Designing a minibinder against a DUF2141 domain-containing protein

The target is a DUF2141 domain-containing protein from Persicobacter.

Target sequence: MRTLITLILLSFACAAQAQSSLVVNVKGLSGPEGKVLFALFSTEEGFPKEWDKAYKQGNLSFSDGACRIVFDDLPEGTYAMMVAHDENDNGKIDTNFIGMPKEAVGISNYPKMGKPDFQKAKFTMNGQDKKTIEITVEKIFG

Starting binder sequence: DNEIEREFERILREEERRADRLPDPELADKKRELFRIMREGFAKVDSREEARQEALNEMREILREARSLPMVEHILFIARNF

Co-folded model of the target and the binder:
Amino acid sequence: MRTLITLILLSFACAAQAQSSLVVNVKGLSGPEGKVLFALFSTEEGFPKEWDKAYKQGNLSFSDGACRIVFDDLPEGTYAMMVAHDENDNGKIDTNFIGMPKEAVGISNYPKMGKPDFQKAKFTMNGQDKKTIEITVEKIFG
Amino acid sequence: DNEIEREFERILREEERRADRLPDPELADKKRELFRIMREGFAKVDSREEARQEALNEMREILREARSLPMVEHILFIARNF
């Protein structure tokens, strides 16, 4: 009885951590077509280009030039996020011949696109936070 | 098609001559670094004429933007880290 009740209480404690959430409001989507791609990094490793090393990645449809991405149940830690407008819906960020994105991209804590740096891009989640951030996407050339 | 490759190289050699005349040696060095990256990237472009022509057009766009040290540094950083 006591052991079973203790395990149930620990399960409820883990479920209580599910109220830690991040809402990302993506702005600057200039056309109606395609999807928003995202990568949420939990370490500097691979940031920003190696999306297979991201903690979470995915895609979403959007409307009215905006997209809202919700992450529930994020562990405590440091994060940085990159988003891209996949205009042709091919599931990847199209790049020019030297590897620069041709489509609009955005980084957390970057009101305007600059040198991607995890230390500048990072933000923290404290396990009980309900945090909202904005990321604006912009083409590198204009 | 050798025509696209020759035009690509002609543009870069002209840009290299212009860089050699720049009064700011840091800008000149960063532009030379960009030109090296452009040659490396062009060598990897698909052999189809359409892909090579698109790369030539992209080079012209990049070079139009690559006029100041902050912009050249921005281009270099994105190209290496994205």

The structures and binding effects described here may be plausible, but all are computed predictions and none is measured.

What happens when the binder changes M to A at position 59, F to D at position 77 and N to H at position 81? M59 touches the target's F97, F77 lies against its K115 and P116, and N81 grazes its P48 and K49. The candidate ranks higher and becomes the parent sequence, the design on which mutations are made unless another outranks it. A59 still meets F97, D77 keeps K115, and H81 rests against K115 and P116. An acid beside the positive lysine and a ring beside the proline may both help, though no single mutation can take the credit.

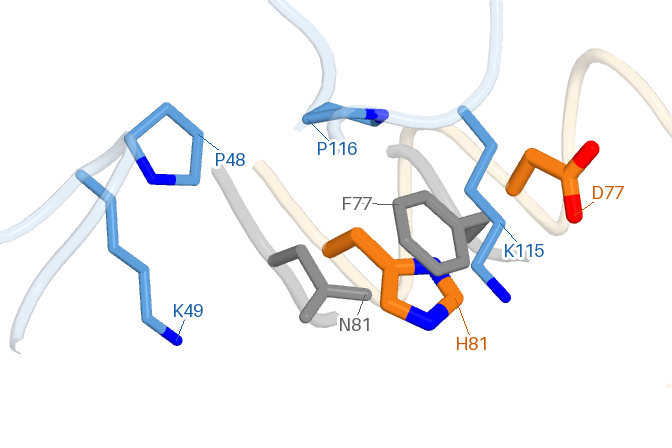
N to H at position 81 and F to D at position 77, with old side chains gray, new ones orange and target residues P48, K49, K115 and P116 blue. Each close-up shows one of several predicted models, with close polar atoms joined by dashes; the text counts only contacts that most of the models share.

How does the binder fare with V to I at position 45, E to L at position 58 and I to Y at position 75? V45 grazes target F97, and I75 meets target M100 and F141. E58 touches target N96 and F97, hydrogen-bonds to the F97 backbone and forms a salt bridge with target K102. This candidate is expected to be a much weaker binder. I45 gains contact with F97, Y75 keeps the same partners and L58 reaches F141, but leucine can make neither polar bond. That loss probably contributes, as may the separation of binder A59 and I62 from F97.

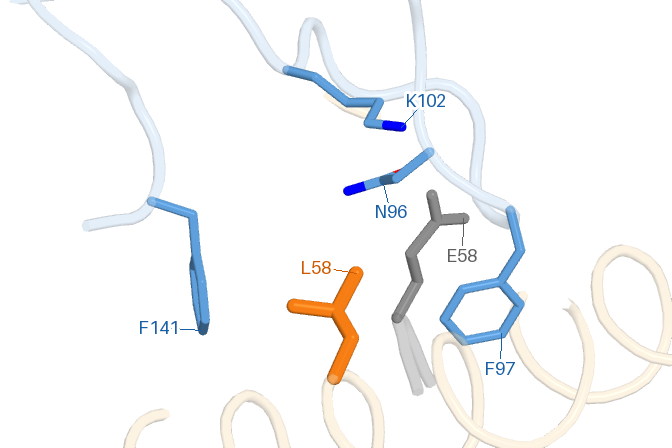
E to L at position 58, with target N96, F97, K102 and F141.

What follows from I to F at position 37 and E to D at positions 61 and 65? I37 touches target I98, and both glutamates lie against target F141. The mutations are predicted to diminish binding. F37 and D65 keep those contacts, but D61 has no lasting partner, perhaps because aspartate is one carbon shorter.

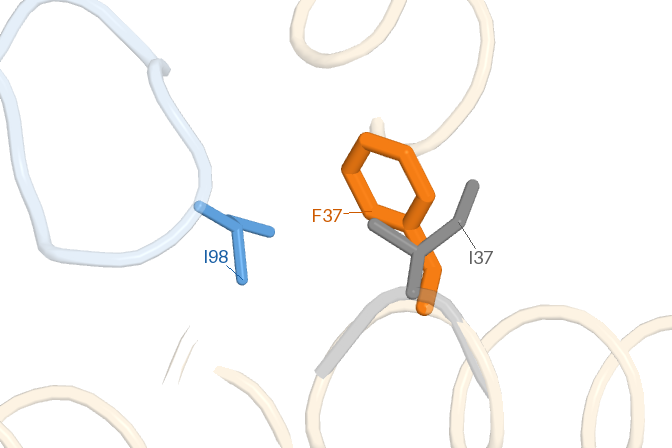
I to F at position 37, beside target I98.

What about I to F at position 75 with I to T at position 78? I75 meets target M100 and F141, while I78 sits among target M100, M113, G114 and I140. The candidate ranks far lower. F75 adds I140, but T78 retains only I140. A small polar threonine probably fills this largely nonpolar site poorly, and the bulkier F75 may share the blame.

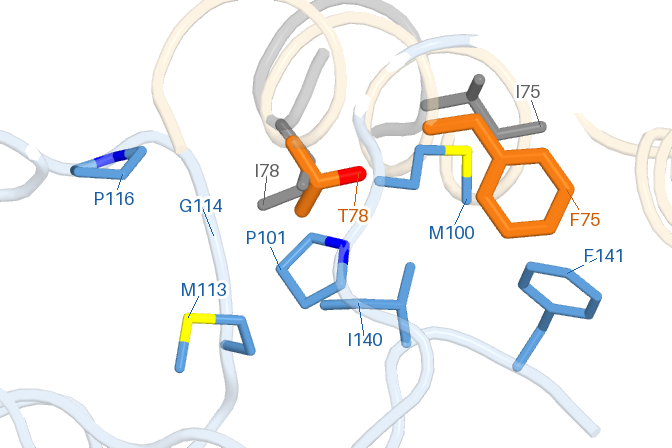
I to T at position 78 and I to F at position 75, with target M100, M113, G114, I140 and F141.

What is the effect of K to M at position 31 and I to F at position 37? K31 has no lasting contact with the target, and I37 touches target I98. Predicted binding is about the same, so the parent sequence stays. M31 also finds no partner, and F37 keeps I98. The ring seems tolerated, which suggests that the aspartates at 61 and 65 account for the earlier drop with F37.

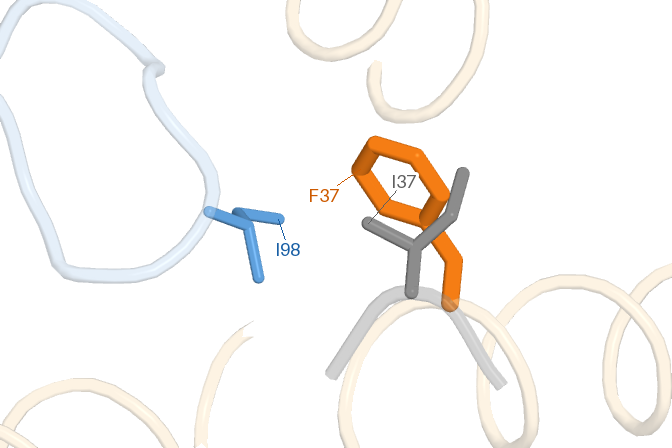
I to F at position 37, with target I98.

How do E to P at position 3, G to N at position 41 and A to L at position 59 compare with the parent sequence? E3 has no stable target partner, G41 grazes target F97, and A59 touches it. The candidate ranks about level and is not kept. P3 stays out of the interface, L59 meets F97, and N41 reaches target F97 and I98. Added contact evidently need not bring a predicted gain.

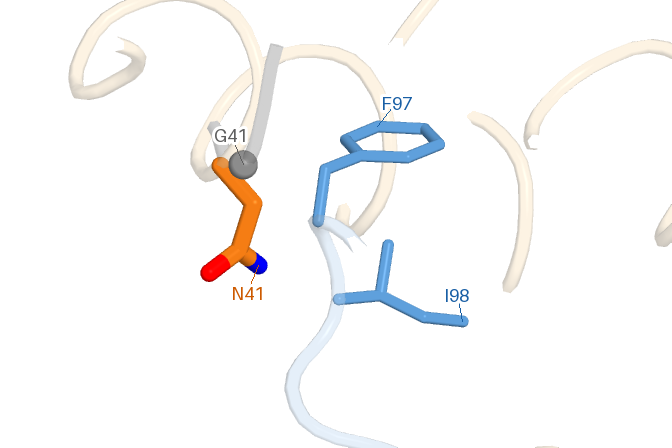
G to N at position 41, near target F97 and I98.

And K to R at position 44 with A to L at position 59? K44 makes no lasting target contact, while A59 meets target F97. Binding is expected to change little, and the parent sequence stands. R44 gains no partner and L59 keeps F97, so position 59 appears to accept either a small or a larger nonpolar side chain.

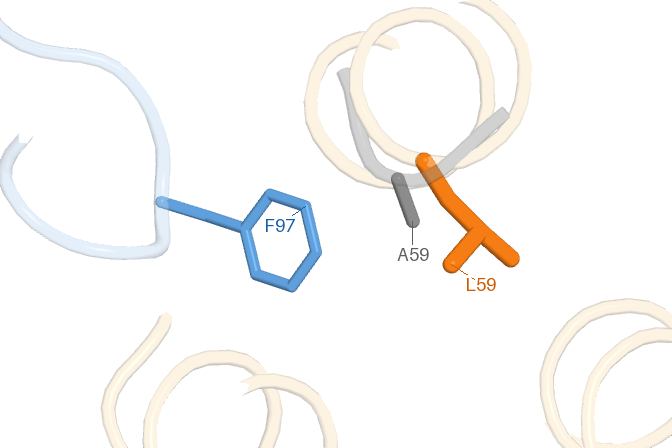
A to L at position 59, beside target F97.

What comes of A to M at position 59, D to H at position 77 and H to E at position 81? A59 touches target F97, D77 meets target K115, and H81 meets target K115 and P116. The result is expected to be a weaker binder. M59 and H77 keep the same partners, while E81 holds only P116. Since position 59 tolerates leucine, the likelier cost lies in exchanging the places of the acid and the histidine.

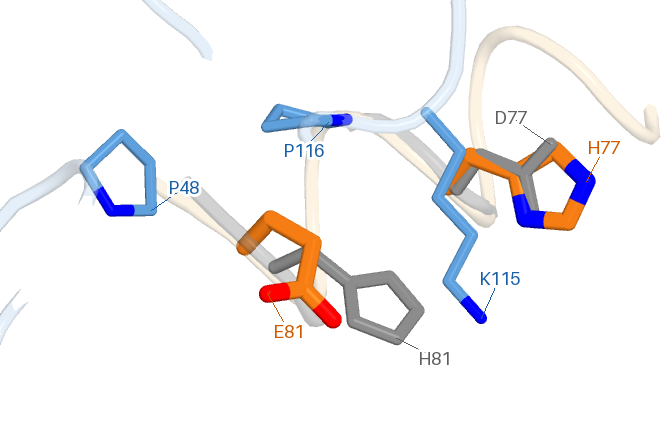
H to E at position 81 and D to H at position 77, with target P48, K115 and P116.

What do M to L at position 38 and F to W at position 42 do? Both original residues touch target F97, and M38 also touches target I98. The ranking hardly moves, and neither mutation is kept. L38 and W42 preserve those contacts, although binder F8 and I62 lose F97 and binder F82 gains target P48. This side of the pocket around F97 seems able to adjust to different nonpolar shapes.

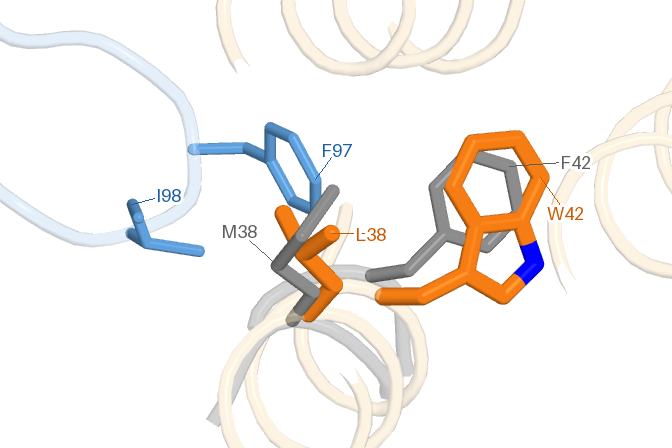
M to L at position 38 and F to W at position 42, with target F97 and I98.

How does the binder respond to F to Y at position 8, E to D at position 58 and A to D at position 79? F8 touches target F97, E58 bonds to the target's F97 backbone and K102, and A79 meets target I98. Together these are predicted to diminish binding. Y8 keeps F97, and D58 keeps the salt bridge but loses the backbone hydrogen bond. D79 sets a charge against nonpolar I98, so either aspartate could plausibly be costly.

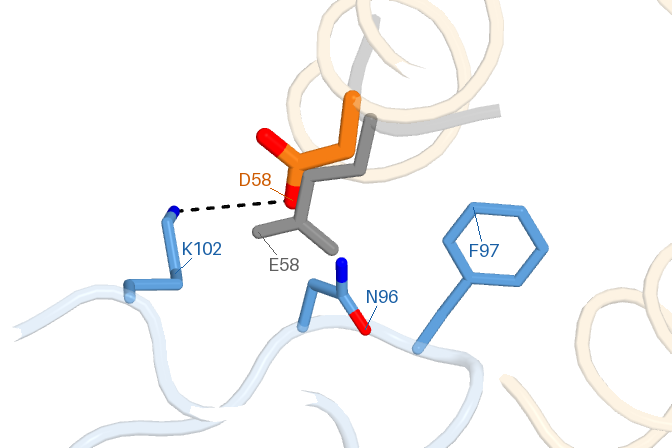
E to D at position 58, with target N96, F97 and K102.

What if the mutations are L to W at position 34 and A to V at position 79? L34 only brushes target I98, while A79 rests against it. This candidate ranks far below the parent sequence. W34 has no lasting target contact, V79 still meets I98, and binder I62 loses target F97. The extra bulk may disturb how the binder's helices fit together, but the contacts alone do not explain so large a drop.

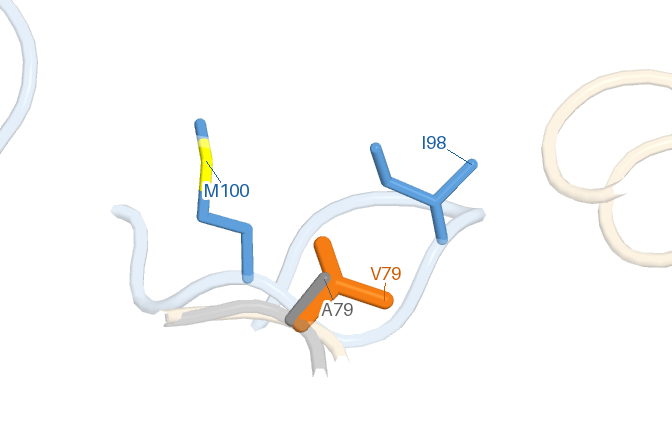
A to V at position 79, near target I98 and M100.

Where do I to Y at position 62 and H to W at position 74 lead? I62 touches target F97, I98 and F141, whereas H74 skims target M113, G114 and I140. A much weaker binder is expected. Y62 hydrogen-bonds to target N96 and reaches target M100 but leaves F97, and W74 meets I140. Meanwhile binder E58 loses its backbone hydrogen bond and salt bridge, and binder I75 loses M100. The tyrosine may be crowding its neighbours at a cost that its new bond cannot repay.

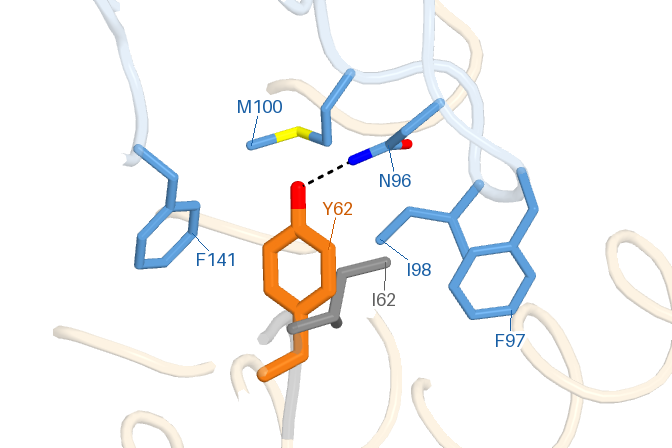
I to Y at position 62, among target N96, F97, I98, M100 and F141.

What results from M to L at position 38, F to I at position 42 and V to E at position 45? M38 touches target F97 and I98, F42 lies against F97, and V45 grazes it. The candidate ranks about even with the parent sequence, which remains in place. L38 keeps both partners, I42 and E45 only brush F97, and binder I62 loses it. Gains elsewhere may compensate: binder A79 meets target M100, and binder F82 forms a backbone hydrogen bond with target K49.

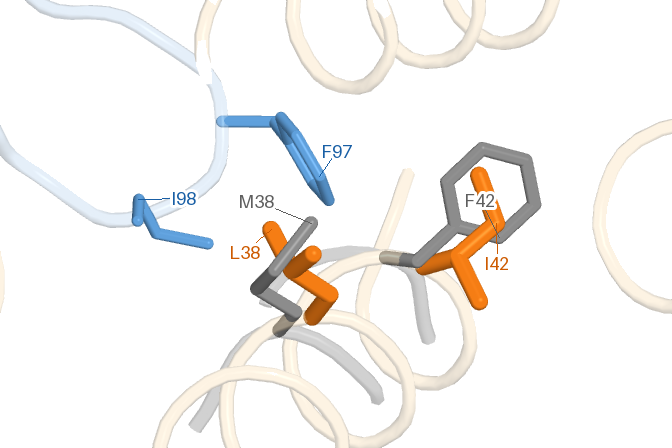
M to L at position 38 and F to I at position 42, with target F97 and I98.

How about A to I at position 55, E to V at position 58 and I to V at position 78? A55 touches target F97, E58 bonds to the target's F97 backbone and K102, and I78 meets target M100, M113, G114 and I140. The combination is predicted to diminish binding sharply. I55 keeps F97, but V58 makes neither polar bond and V78 no longer reaches M113 or G114. Both losses probably matter, in line with the earlier candidates altered at 58 or 78.

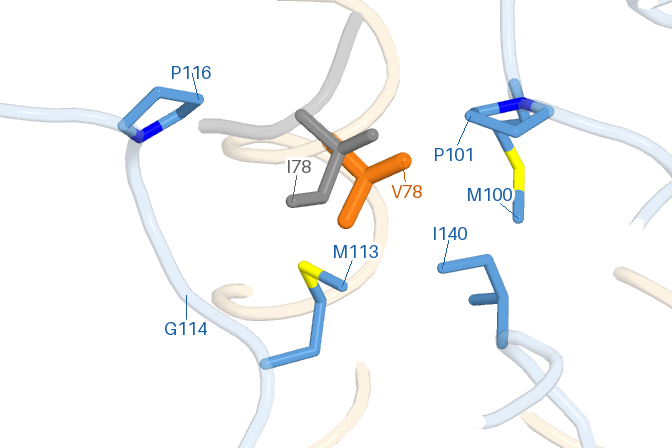
I to V at position 78, with target M100, M113, G114 and I140.

What happens with G to N at position 41 and D to Y at position 77? G41 grazes target F97, and D77 lies against target K115. The candidate ranks lower. N41 meets target F97 and I98, while Y77 touches target K115 and P116 and hydrogen-bonds to the P116 backbone. Binder H81, however, loses both K115 and P116. As N41 appears harmless in an earlier candidate, the likelier cause is the tyrosine, which removes a negative charge and seems to displace H81.

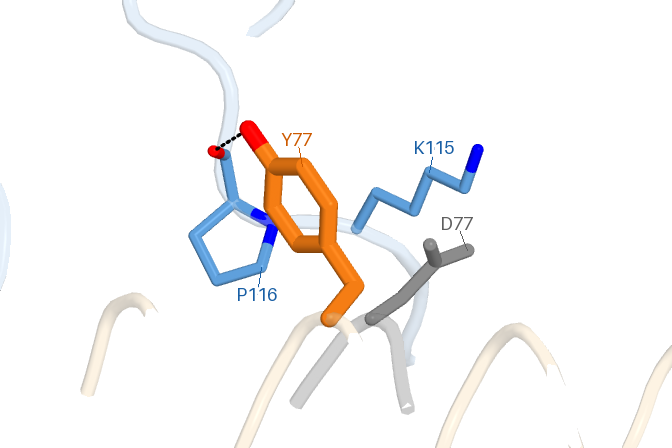
D to Y at position 77, beside target K115 and P116.

What is the outcome of F to Y at position 8, H to V at position 74 and H to M at position 81? F8 touches target F97, H74 skims target M113, G114 and I140, and H81 meets target K115 and P116. This is expected to be a weaker binder. Y8 and M81 keep the same partners, and V74 remains at the fringe. The contacts change too little to identify a cause.

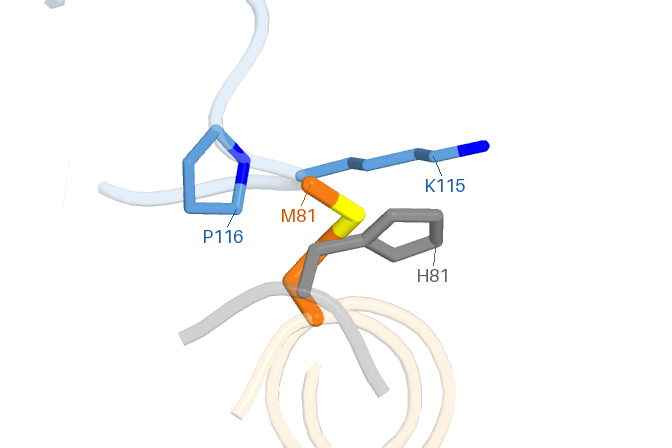
H to M at position 81, beside target K115 and P116.

How does a candidate fare with E to W at position 65, H to I at position 74 and D to W at position 77? E65 touches target F141, H74 skims target M113, G114 and I140, and D77 meets target K115. It ranks far lower. W65 adds I140, I74 settles against G114, and W77 adds target P48 and P116. Binder E61 loses F141, and binder H81 trades K115 and P116 for a backbone hydrogen bond to target K49. The large rings seem to gain their contacts at their neighbours' expense.

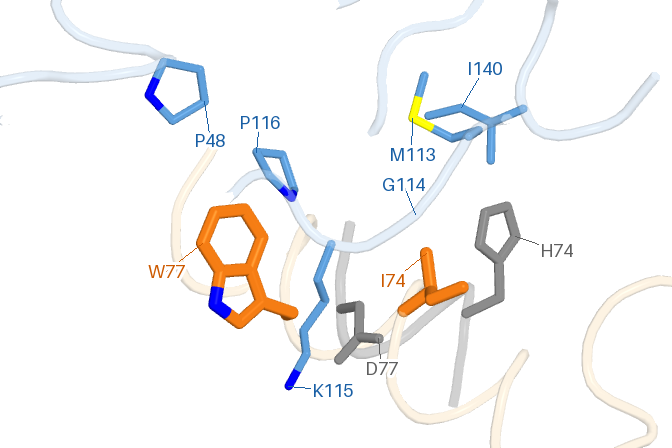
D to W at position 77 and H to I at position 74, with target P48, G114, K115, P116 and I140.

What about V to M at position 45 paired with D to W at position 77? V45 grazes target F97, and D77 touches target K115. The pair is predicted to diminish binding. M45 lies against F97 and W77 spans target G114, K115 and P116, but binder H81 again loses K115 and P116. The repetition suggests that a large ring at 77 competes with H81 for the same surface.

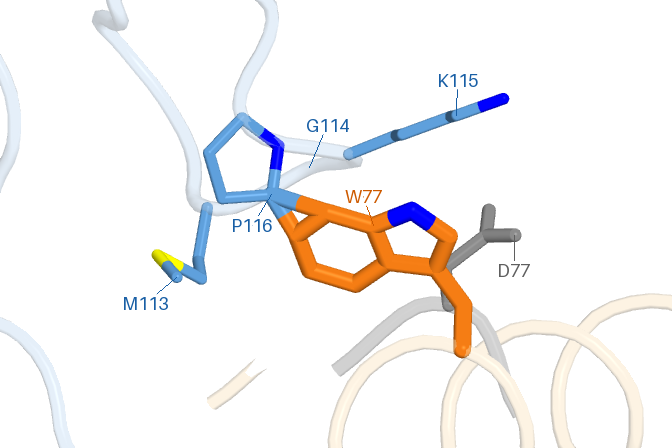
D to W at position 77, with target M113, G114, K115 and P116.

What follows from I to Y at position 37 and F to V at position 82? I37 touches target I98, and the binder's F82 meets the target's M82, P101 and V105. These mutations are predicted to boost binding, and the candidate becomes the parent sequence. Y37 keeps I98, while V82 keeps P101 and exchanges the other partners for target P116. Valine may fit better beside the prolines, and the apparent neutrality of F37 hints that position 82 matters, but a contribution from the tyrosine cannot be excluded.

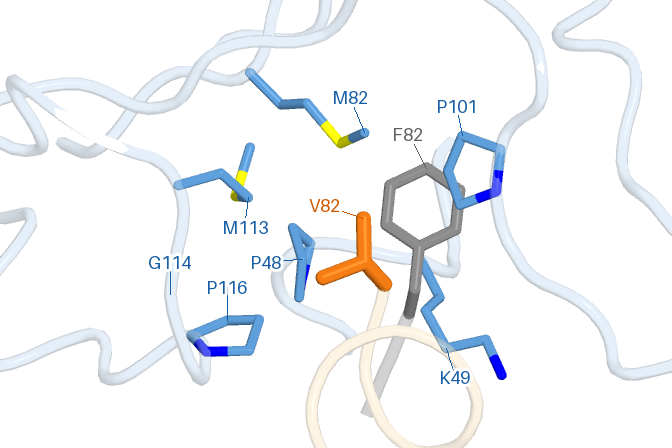
F to V at binder position 82, with target M82, P101 and P116.

This last candidate is the best overall and is expected to be a much stronger binder than the starting design. It carries I to Y at position 37, M to A at position 59, F to D at position 77, N to H at position 81 and F to V at position 82.

Final binder sequence: DNEIEREFERILREEERRADRLPDPELADKKRELFRYMREGFAKVDSREEARQEALNEAREILREARSLPMVEHILDIARHV

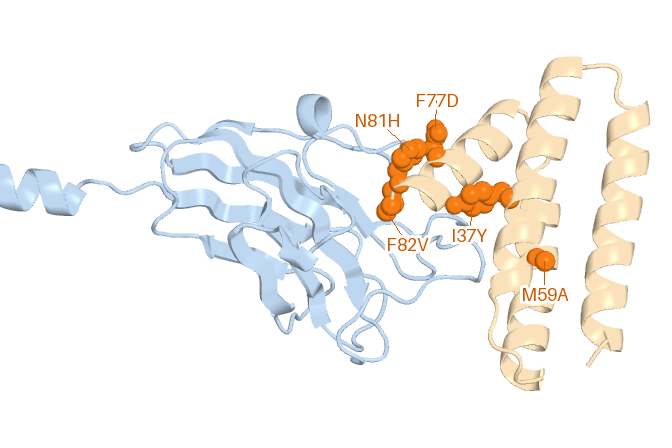
The final complex, with the target pale blue, the binder pale orange and side chains that differ from the start as orange spheres.

The predictions favor a binder that wraps the target's loop residues F97, I98 and M100 in nonpolar side chains. Binder F8, M38, F42, A55, A59 and I62 surround F97, Y37 and A79 meet I98, and I75 and I78 cover M100. Positions 38, 42 and 59 tolerate other nonpolar residues, whereas the favored designs keep isoleucine at 62, 75 and 78 and alanine at 79. They also keep glutamate at 58, which reaches both the target's F97 backbone and its K102, and at 61 and 65 along target F141. Near target K115, P116 and P101, they favor aspartate at 77, histidine at 81 and valine at 82.

Because the mutations come in groups, each preference is an inference. Taken together, the predictions argue against adding bulk at binder positions 62, 75 or 79, shrinking 78, shortening or removing the acid at 58, placing a charge against target I98, and putting a large ring at 77, where new contacts displace existing ones.